Point mutations in a nanobody against a Campylobacter RelE/ParE toxin

A single phenylalanine supplies the only aromatic ring at the site considered here, a patch of helices and a strand on a RelE/ParE family toxin from Campylobacter. The rest of the patch mixes aliphatic, polar and charged side chains. Every structure below, and every gain, loss or neutral effect, was computed rather than measured.

Target sequence: MVIRRTARFNLELKAVFDFIAKDSPSRAQGFISKLLDAVELLSDNPRLGRAITDDKRELIAKGYVIPYLIDKDAIKLLGIYKANEWEA

Starting nanobody: AVQLQASGGGFVQPGGSLRLSCAASGFVFFMYAMGWFRQAPGKEREFVSAINHVGRSTYYADSVKGRFTISRDNSKNTVYLQMNSLRAEDTATYYCAAGDNYTKNYSGEGLYAYWGQGTQVTVSS

A model of the two together, with the target as the first chain:
């Protein structure tokens, strides 16, 4: 299946990179690499994440939650949030 | 504005080497996979090579496997194609492309949203 990244996902992914890169750009790049490697597994394993609704799932990787939709022939990444995060 | 500036083409004899570069601007480079495609006169554009966003996974068309090496330097926003053991059939305009859609092999042109202008490679005696 093809994995499509939403504008929100791309924005939130950049925010994760920027936060880590304040201390270490190379560590930030390595971390994003591992997140996107985990996302890439959805191409062959669309049901890898845990179900939220009939067509909405979330993948948990590297301490982040990545909600996604399974459309007929594509996976749509909706965002990226830190696991166990609550309001601040 | 998004720009992909390919360079490094030229004339080379069979068996020679060239290194292509593609400098990117106007988008967050490390979040994109990069690909190289080529088009010879009178032929359809064909996949050459692709590299994922951080450079860990690489893909090659069978016709170039073992001779070409794709790499990227995210600190310089640049993707490279090292072309060794060049043959006459490698003569083409080489295009770099960037995409944020993922699939197993990255070979489809429809996966790439941004395209460079190309650089000419001519392999001749």
């Amino acid at each position: 299946m093809v994995i499509r990244r939403t504008a929100r996902f791309n924005l939130e992914l950049k925010a994760v990179f920027d936060f880590i890169a304040k201390d270490s750009p190379s560590r930030a790049q390595g971390f994003i690499s591992k997140l996107l490697d985990a996302v890439e597994l959805l191409s062959d394993n669309p049901r890898l994440g845990r179900a939220i609704t009939d067509d909405k799932r979330e993948l948990i990787a590297k301490g982040y939650v990545i909600p996604y939709l399974i459309d007929k022939d594509a996976i749509k990444l909706l965002g990226i949030y830190k696991a166990n995060e609550w309001e601040a | 504005a998004v720009q992909l500036q390919a360079s490094g083409g030229g004339f080379v004899q069979p068996g020679g080497s060239l290194r292509l570069s593609c400098a990117a601007s106007g988008f967050v480079f490390f979040m994109y996979a990069m690909g190289w495609f080529r088009q010879a006169p009178g032929k359809e554009r064909e996949f050459v090579s692709a590299i994922n966003h951080v450079g860990r996974s690489t893909y090659y068309a069978d016709s170039v496997k073992g001779r070409f090496t794709i790499s990227r330097d995210n600190s310089k926003n640049t993707v490279y194609l090292q072309m060794n053991s060049l043959r006459a059939e490698d003569t083409a305009t080489y295009y770099c492309a960037a995409g944020d859609n993922y699939t197993k092999n990255y070979s489809g042109e429809g996966l790439y949203a941004y395209w460079g202008q190309g650089t000419q490679v001519t392999v001749s005696s």

Residues are numbered sequentially along each chain, not by an antibody scheme. Each mutant was made from, and compared with, the best design at the time, called the parent sequence.

1. The first mutant had leucine in place of Tyr59, in CDR2. The starting nanobody had no reliable position on the target, so the tyrosine's partners were unknown. After the mutation, the binder was predicted to hold on about as tightly as before. Its position remained uncertain, and Tyr59 stayed.

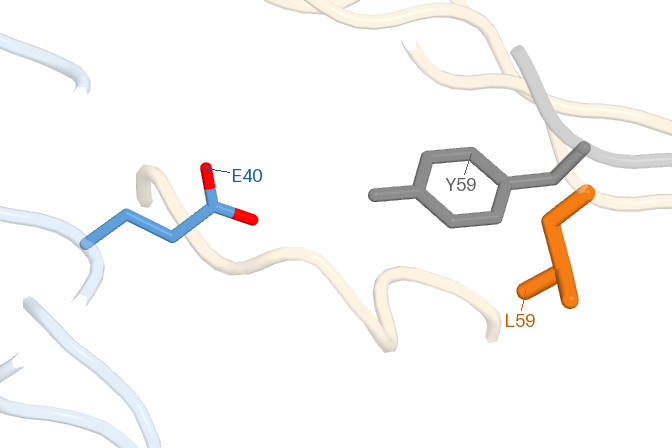
Leucine (orange) in place of Tyr59 (gray), with target Glu40 (blue). These views use one predicted model apiece and draw its polar contacts as dashes; the description keeps to bonds found in a majority of the models.

2. Glutamate went in place of Tyr102, a CDR3 residue that likewise had no assignable contacts. The mutation was computed to be binding-neutral and was set aside. Trading the ring for a carboxylate left the complex undefined.

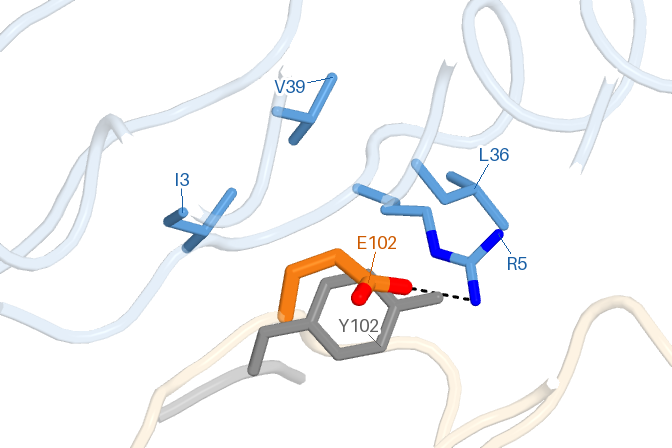
Glutamate in place of Tyr102, with target Ile3, Arg5, Leu36 and Val39.

3. Next came arginine in place of Lys104, another CDR3 residue with unknown partners. Versus the parent sequence, this mutant was predicted to be the weaker binder, so lysine stayed. Neither model was dependable enough to show why.

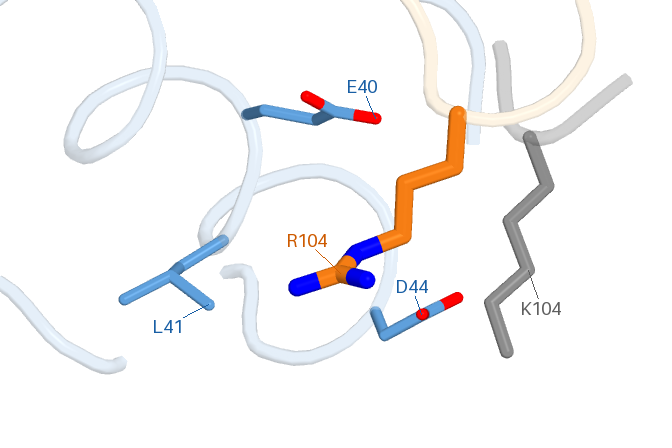
Arginine in place of Lys104, with target Glu40, Leu41 and Asp44.

4. Methionine was tried in place of Tyr102, whose contacts were still undefined. With this change, the binder was expected to grip more tightly than the parent sequence, and Met102 was carried forward. The complex now had a definite arrangement: Met102 made a backbone-to-backbone hydrogen bond with target Ile3 and lay against target Ile3, Leu36, Val39 and Glu40. A flexible, nonpolar chain probably fitted between strand and helix better than a ring or a charge.

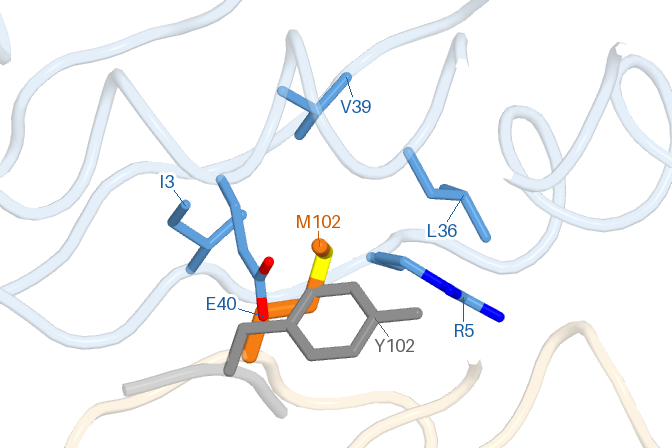
Methionine in place of Tyr102, with target Ile3, Leu36, Val39 and Glu40.

5. This mutant had glycine in place of Asp100, in CDR3. The aspartate had rested against target Arg5, made a backbone hydrogen bond to it, and hydrogen-bonded to target Asn10. The mutation was a predicted loss for binding and was dropped. Glycine kept only the backbone bond, suggesting that the side chain mattered, though a floppier loop may also have contributed.

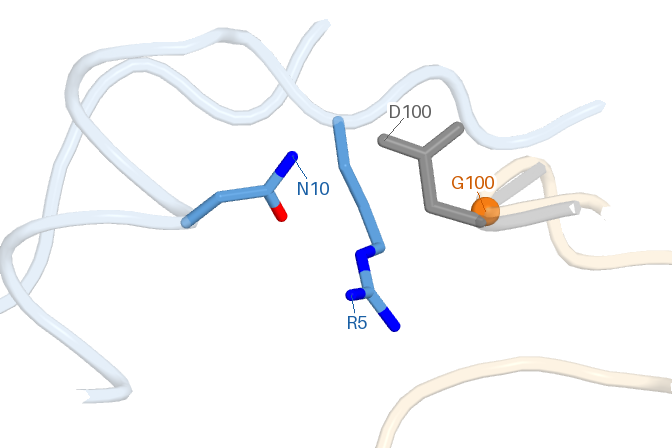
Glycine in place of Asp100, with target Arg5 and Asn10.

6. In CDR1, glutamine went in place of Met31, which had touched target Leu13, Ile32 and Leu36 and made a backbone hydrogen bond to target Arg5. Against the parent sequence, the mutant was modelled as the weaker binder. Gln31 retained the backbone bond and the Leu13 contact but lost the others, its amide presumably a poor match for these aliphatic neighbours.

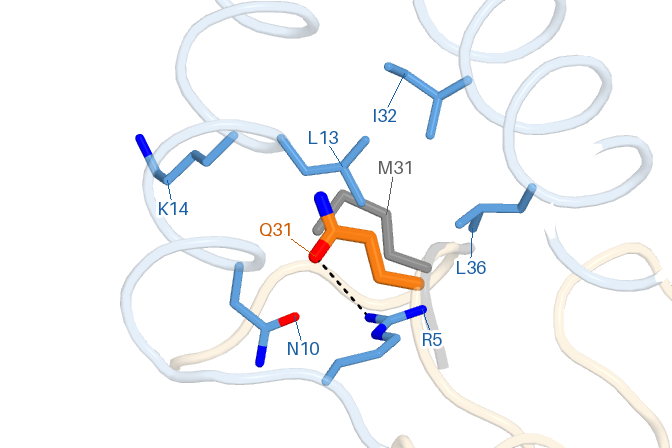
Glutamine in place of Met31, with target Arg5, Leu13, Ile32 and Leu36.

7. Asparagine was then put in place of Met31, which still occupied that nonpolar patch in the parent sequence. Afterwards, the binder was predicted to hold on far more loosely, and it could no longer be placed reliably. Being shorter as well as polar, asparagine may have missed even the packing that glutamine managed. Met31 stayed.

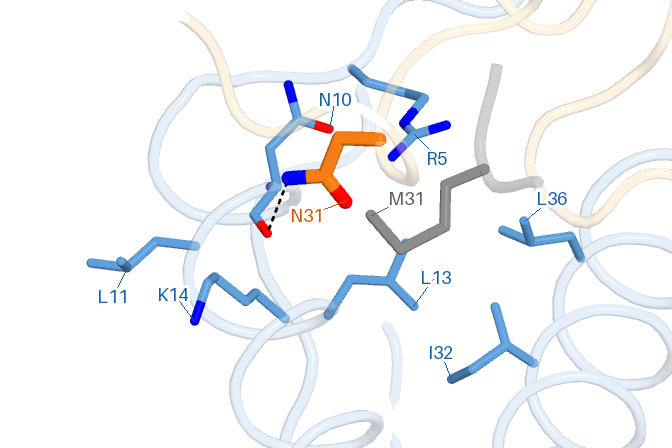
Asparagine in place of Met31, with target Leu13, Ile32 and Leu36.

8. Next door, aspartate went in place of Tyr32, which had only grazed target Arg5 and Asn10. The mutation came out binding-neutral in the prediction and was not kept. Asp32 formed a salt bridge with Arg5 and binder Met31 reached target Phe17, but binder Val28 lost target Lys14. These changes may have cancelled out.

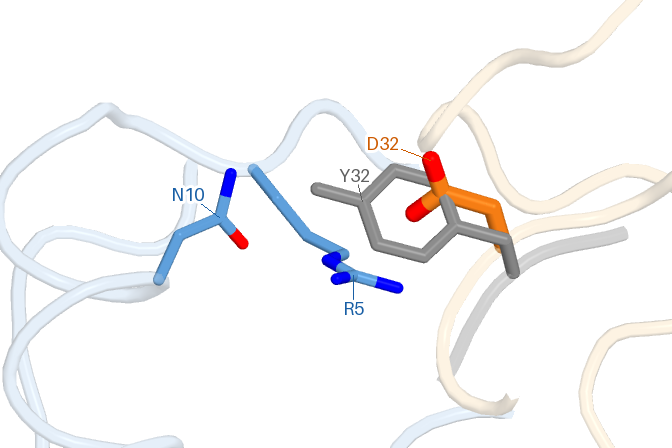
Aspartate in place of Tyr32, with target Arg5 and Asn10.

9. This mutant carried phenylalanine in place of Leu111, a CDR3 residue in glancing contact with target Val2. Compared with the parent sequence, it was expected to be a much weaker binder, so leucine stayed. No trustworthy complex emerged, and so light a contact did not explain so large an effect.

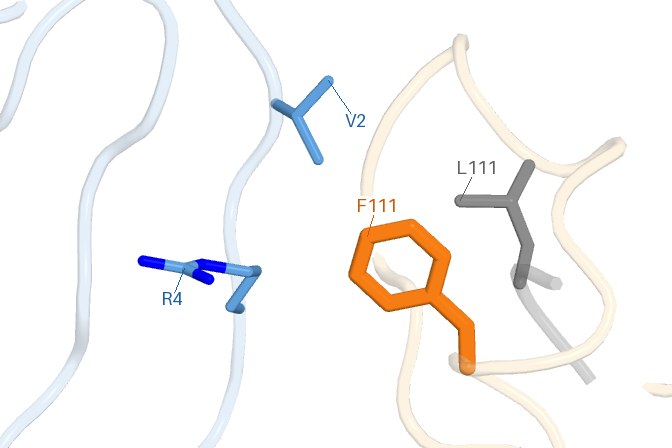
Phenylalanine in place of Leu111, with target Val2 and Arg4.

10. Phenylalanine went in place of Asp100, the hydrogen-bonding partner of target Arg5 and Asn10. After this mutation, the modelled hold was looser than that of the parent sequence. Phe100 merely brushed those residues and made neither bond. Together with the glycine result, this suggested a need for a small polar side chain, and Asp100 stayed.

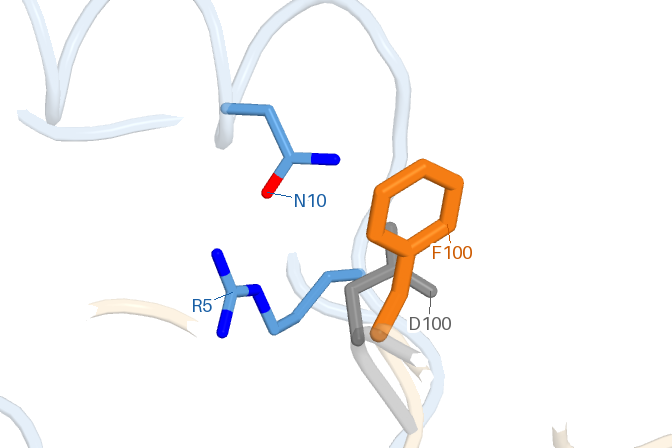
Phenylalanine in place of Asp100, with target Arg5 and Asn10.

11. Tryptophan was tried in place of Met102, which had bonded to the backbone of target Ile3 and nestled among Ile3, Leu36, Val39 and Glu40. This was a computed loss for binding and was discarded. The complex became ill-defined, as it had been with tyrosine, so the space was probably too tight for a large ring.

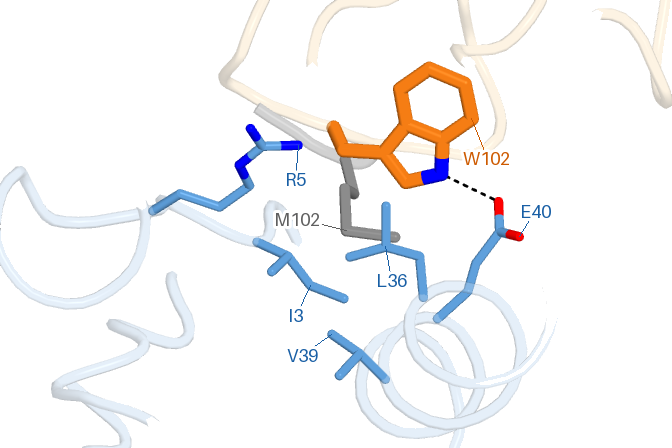
Tryptophan in place of Met102, with target Ile3, Leu36, Val39 and Glu40.

12. Further along CDR3, histidine went in place of Tyr106, which had skimmed target Glu40. Versus the parent sequence, the mutant was predicted to be an equally good binder, and Tyr106 stayed. His106 found no lasting partner. Binder Asn101 lost target Val2, and Met102 lost its backbone bond to target Ile3; why this cost so little was unclear.

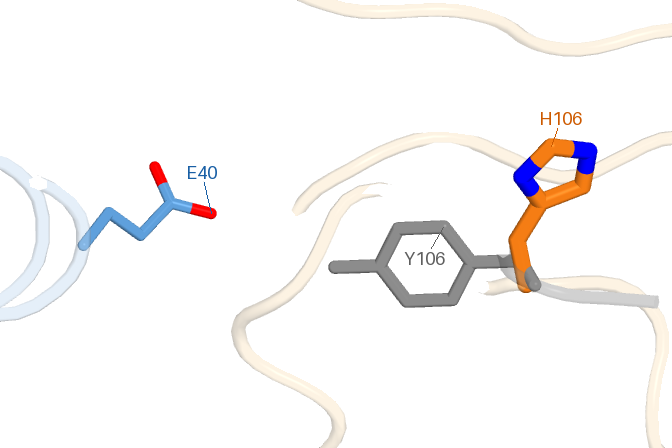
Histidine in place of Tyr106, with target Glu40.

13. In CDR1, threonine went in place of Phe30, whose ring had lain against target Phe17, Gln29 and Ile32. The binder was then predicted to hold on more tightly, and this mutant became the parent sequence. Thr30 kept Gln29 and Ile32 and hydrogen-bonded to target Ser33. Binder Val28 took over the Phe17 contact, and framework Asn74 gained a backbone hydrogen bond to Gln29. The smaller residue may have let the loop settle closer.

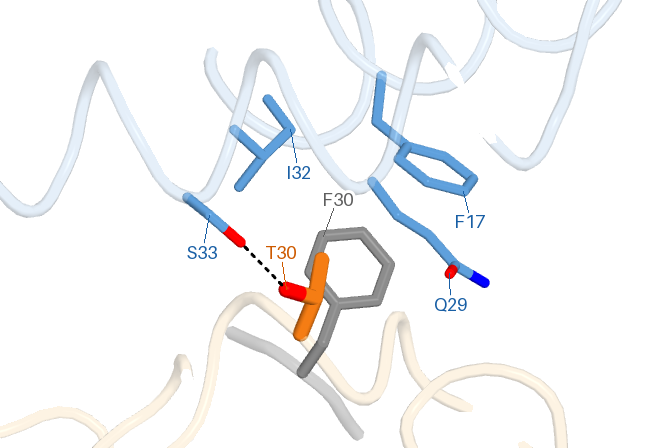
Threonine in place of Phe30, with target Phe17, Gln29, Ile32 and Ser33.

14. This mutant had aspartate in place of His53, a CDR2 residue that had leaned on target Leu36 and Glu40 and hydrogen-bonded to target Asp37. The mutation was a large predicted loss for binding and was dropped. The nanobody had no dependable position, plausibly because Asp37 and Glu40 repelled the new carboxylate.

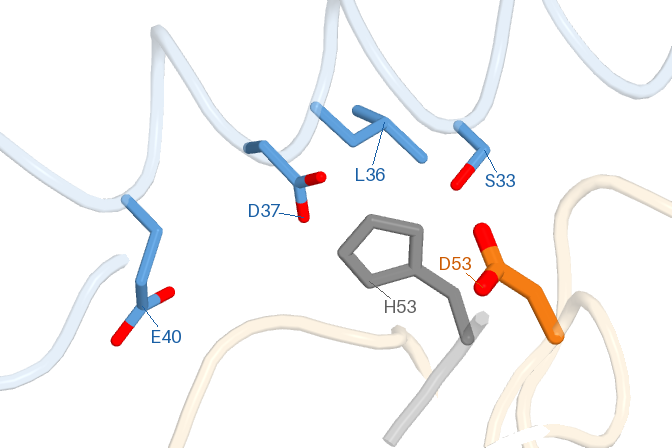
Aspartate in place of His53, with target Leu36, Asp37 and Glu40.

15. Asparagine went in place of neighbouring Val54, which had rested on target Ser33. Against the parent sequence, this mutant was computed to be the stronger binder, and it was carried forward. Asn54 hydrogen-bonded to target Asp37, although binder Thr30 lost its bond to Ser33. A donor probably suited this acidic surface better than valine's methyl groups.

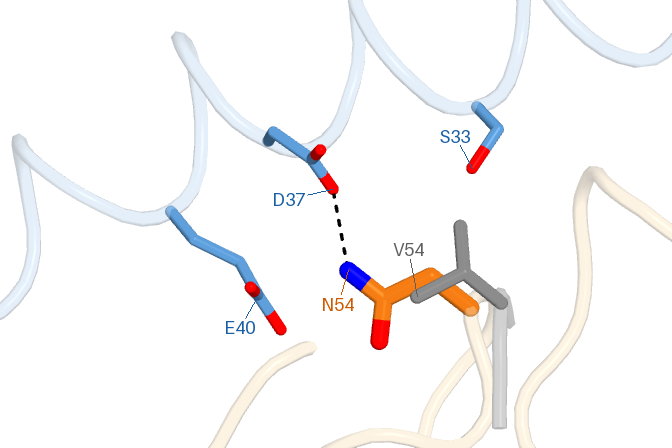
Asparagine in place of Val54, with target Ser33, Asp37 and Glu40.

16. Valine was put in place of Thr30, which by now touched only target Gln29. After the mutation, the binder was expected to hold the target more tightly than the parent sequence did, and Val30 was kept. It packed against target Gln29, Ile32 and Ser33. With threonine's hydrogen bond already gone, a methyl group probably served better than the hydroxyl.

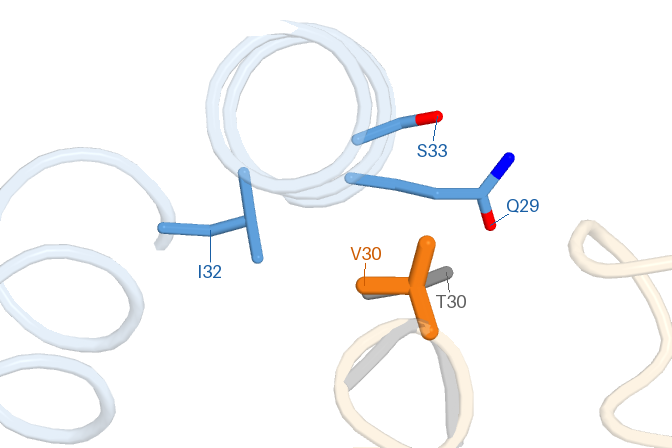
Valine in place of Thr30, with target Gln29, Ile32 and Ser33.

17. Glutamate went in place of Gly110, a CDR3 residue with no persistent target contact. The change was predicted to be binding-neutral and was left out. Glu110 found no stable partner either, consistent with a position outside the interface.

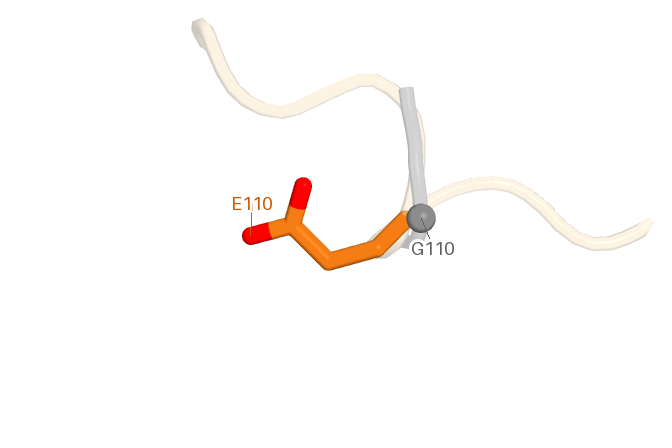
Glutamate in place of Gly110, with no target residue near enough to draw.

18. This mutant had methionine in place of Asn101, which had lain alongside target Arg4. Versus the parent sequence, it was modelled as an equally good binder, so Asn101 stayed. Met101 made the same contact, while binder His53 picked up packing against target Glu40. Either side chain seemed able to cover Arg4.

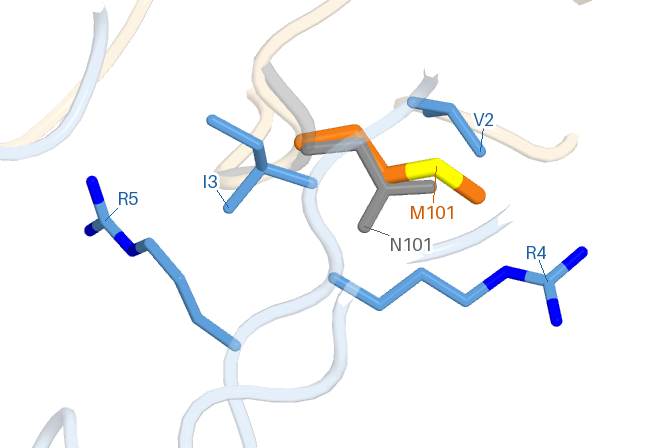
Methionine in place of Asn101, with target Val2, Ile3, Arg4 and Arg5.

19. Isoleucine went in place of Met102, still seated among target Ile3, Leu36, Val39 and Glu40. Afterwards, the predicted hold was about as tight as that of the parent sequence, and methionine stayed. Ile102 kept the backbone bond and the packing with Ile3 and Glu40 but did not reach Leu36 or Val39. Binder His53 gained packing and a hydrogen bond with Glu40, which may have compensated.

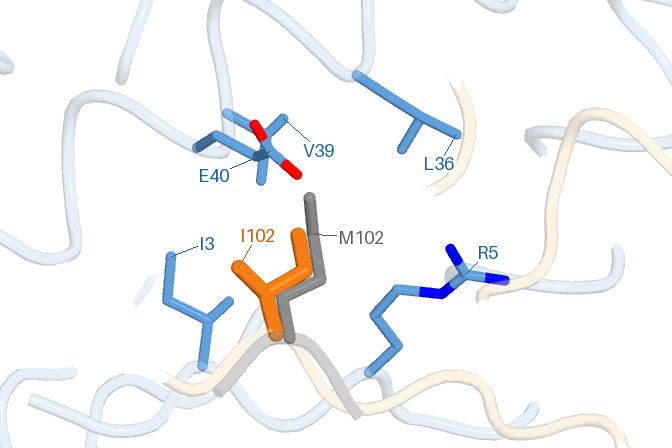
Isoleucine in place of Met102, with target Ile3, Leu36, Val39 and Glu40.

The best design overall was mutant 16, with valine in place of Phe30, asparagine in place of Val54 and methionine in place of Tyr102. It was predicted to bind far better than the starting nanobody, through a confidently modelled interface.

Final nanobody: AVQLQASGGGFVQPGGSLRLSCAASGFVFVMYAMGWFRQAPGKEREFVSAINHNGRSTYYADSVKGRFTISRDNSKNTVYLQMNSLRAEDTATYYCAAGDNMTKNYSGEGLYAYWGQGTQVTVSS

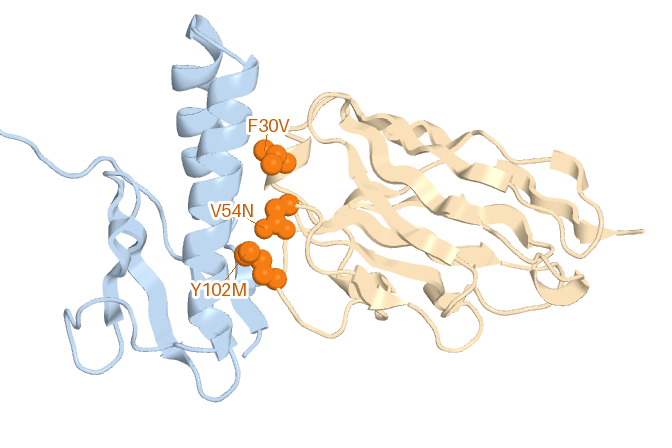
The final complex, with the target pale blue, the binder pale orange and the side chains that differ from the start as orange spheres.

Taken together, the predictions favored a CDR3 laid along the target's strand, with a nonpolar, nonaromatic residue at binder position 102. Methionine and isoleucine both served, whereas tyrosine, tryptophan and glutamate left the complex undefined. At position 100, aspartate engaged target Arg5 and Asn10 and was preferred to glycine or phenylalanine.

In CDR1, the predictions favored a small, preferably nonpolar residue at position 30, facing target Gln29, Ile32 and Ser33. They also favored methionine over an amide at position 31, which in the final model lay against target Asn10, Leu13 and Lys14.

Opposite the target's acidic helix face, the favored residues were hydrogen-bond donors and positive charges. Binder His53, Asn54 and Arg56 met target Asp37, binder Asn52 met target Glu40, and binder Lys104 paired with target Asp44, although positions 52 and 56 were never varied and arginine fared worse at 104 in the starting background.

The mutations tried at binder positions 32, 59, 101, 106 and 110 made little predicted difference. The changes most strongly disfavored were aspartate at 53, asparagine at 31 and phenylalanine at 111.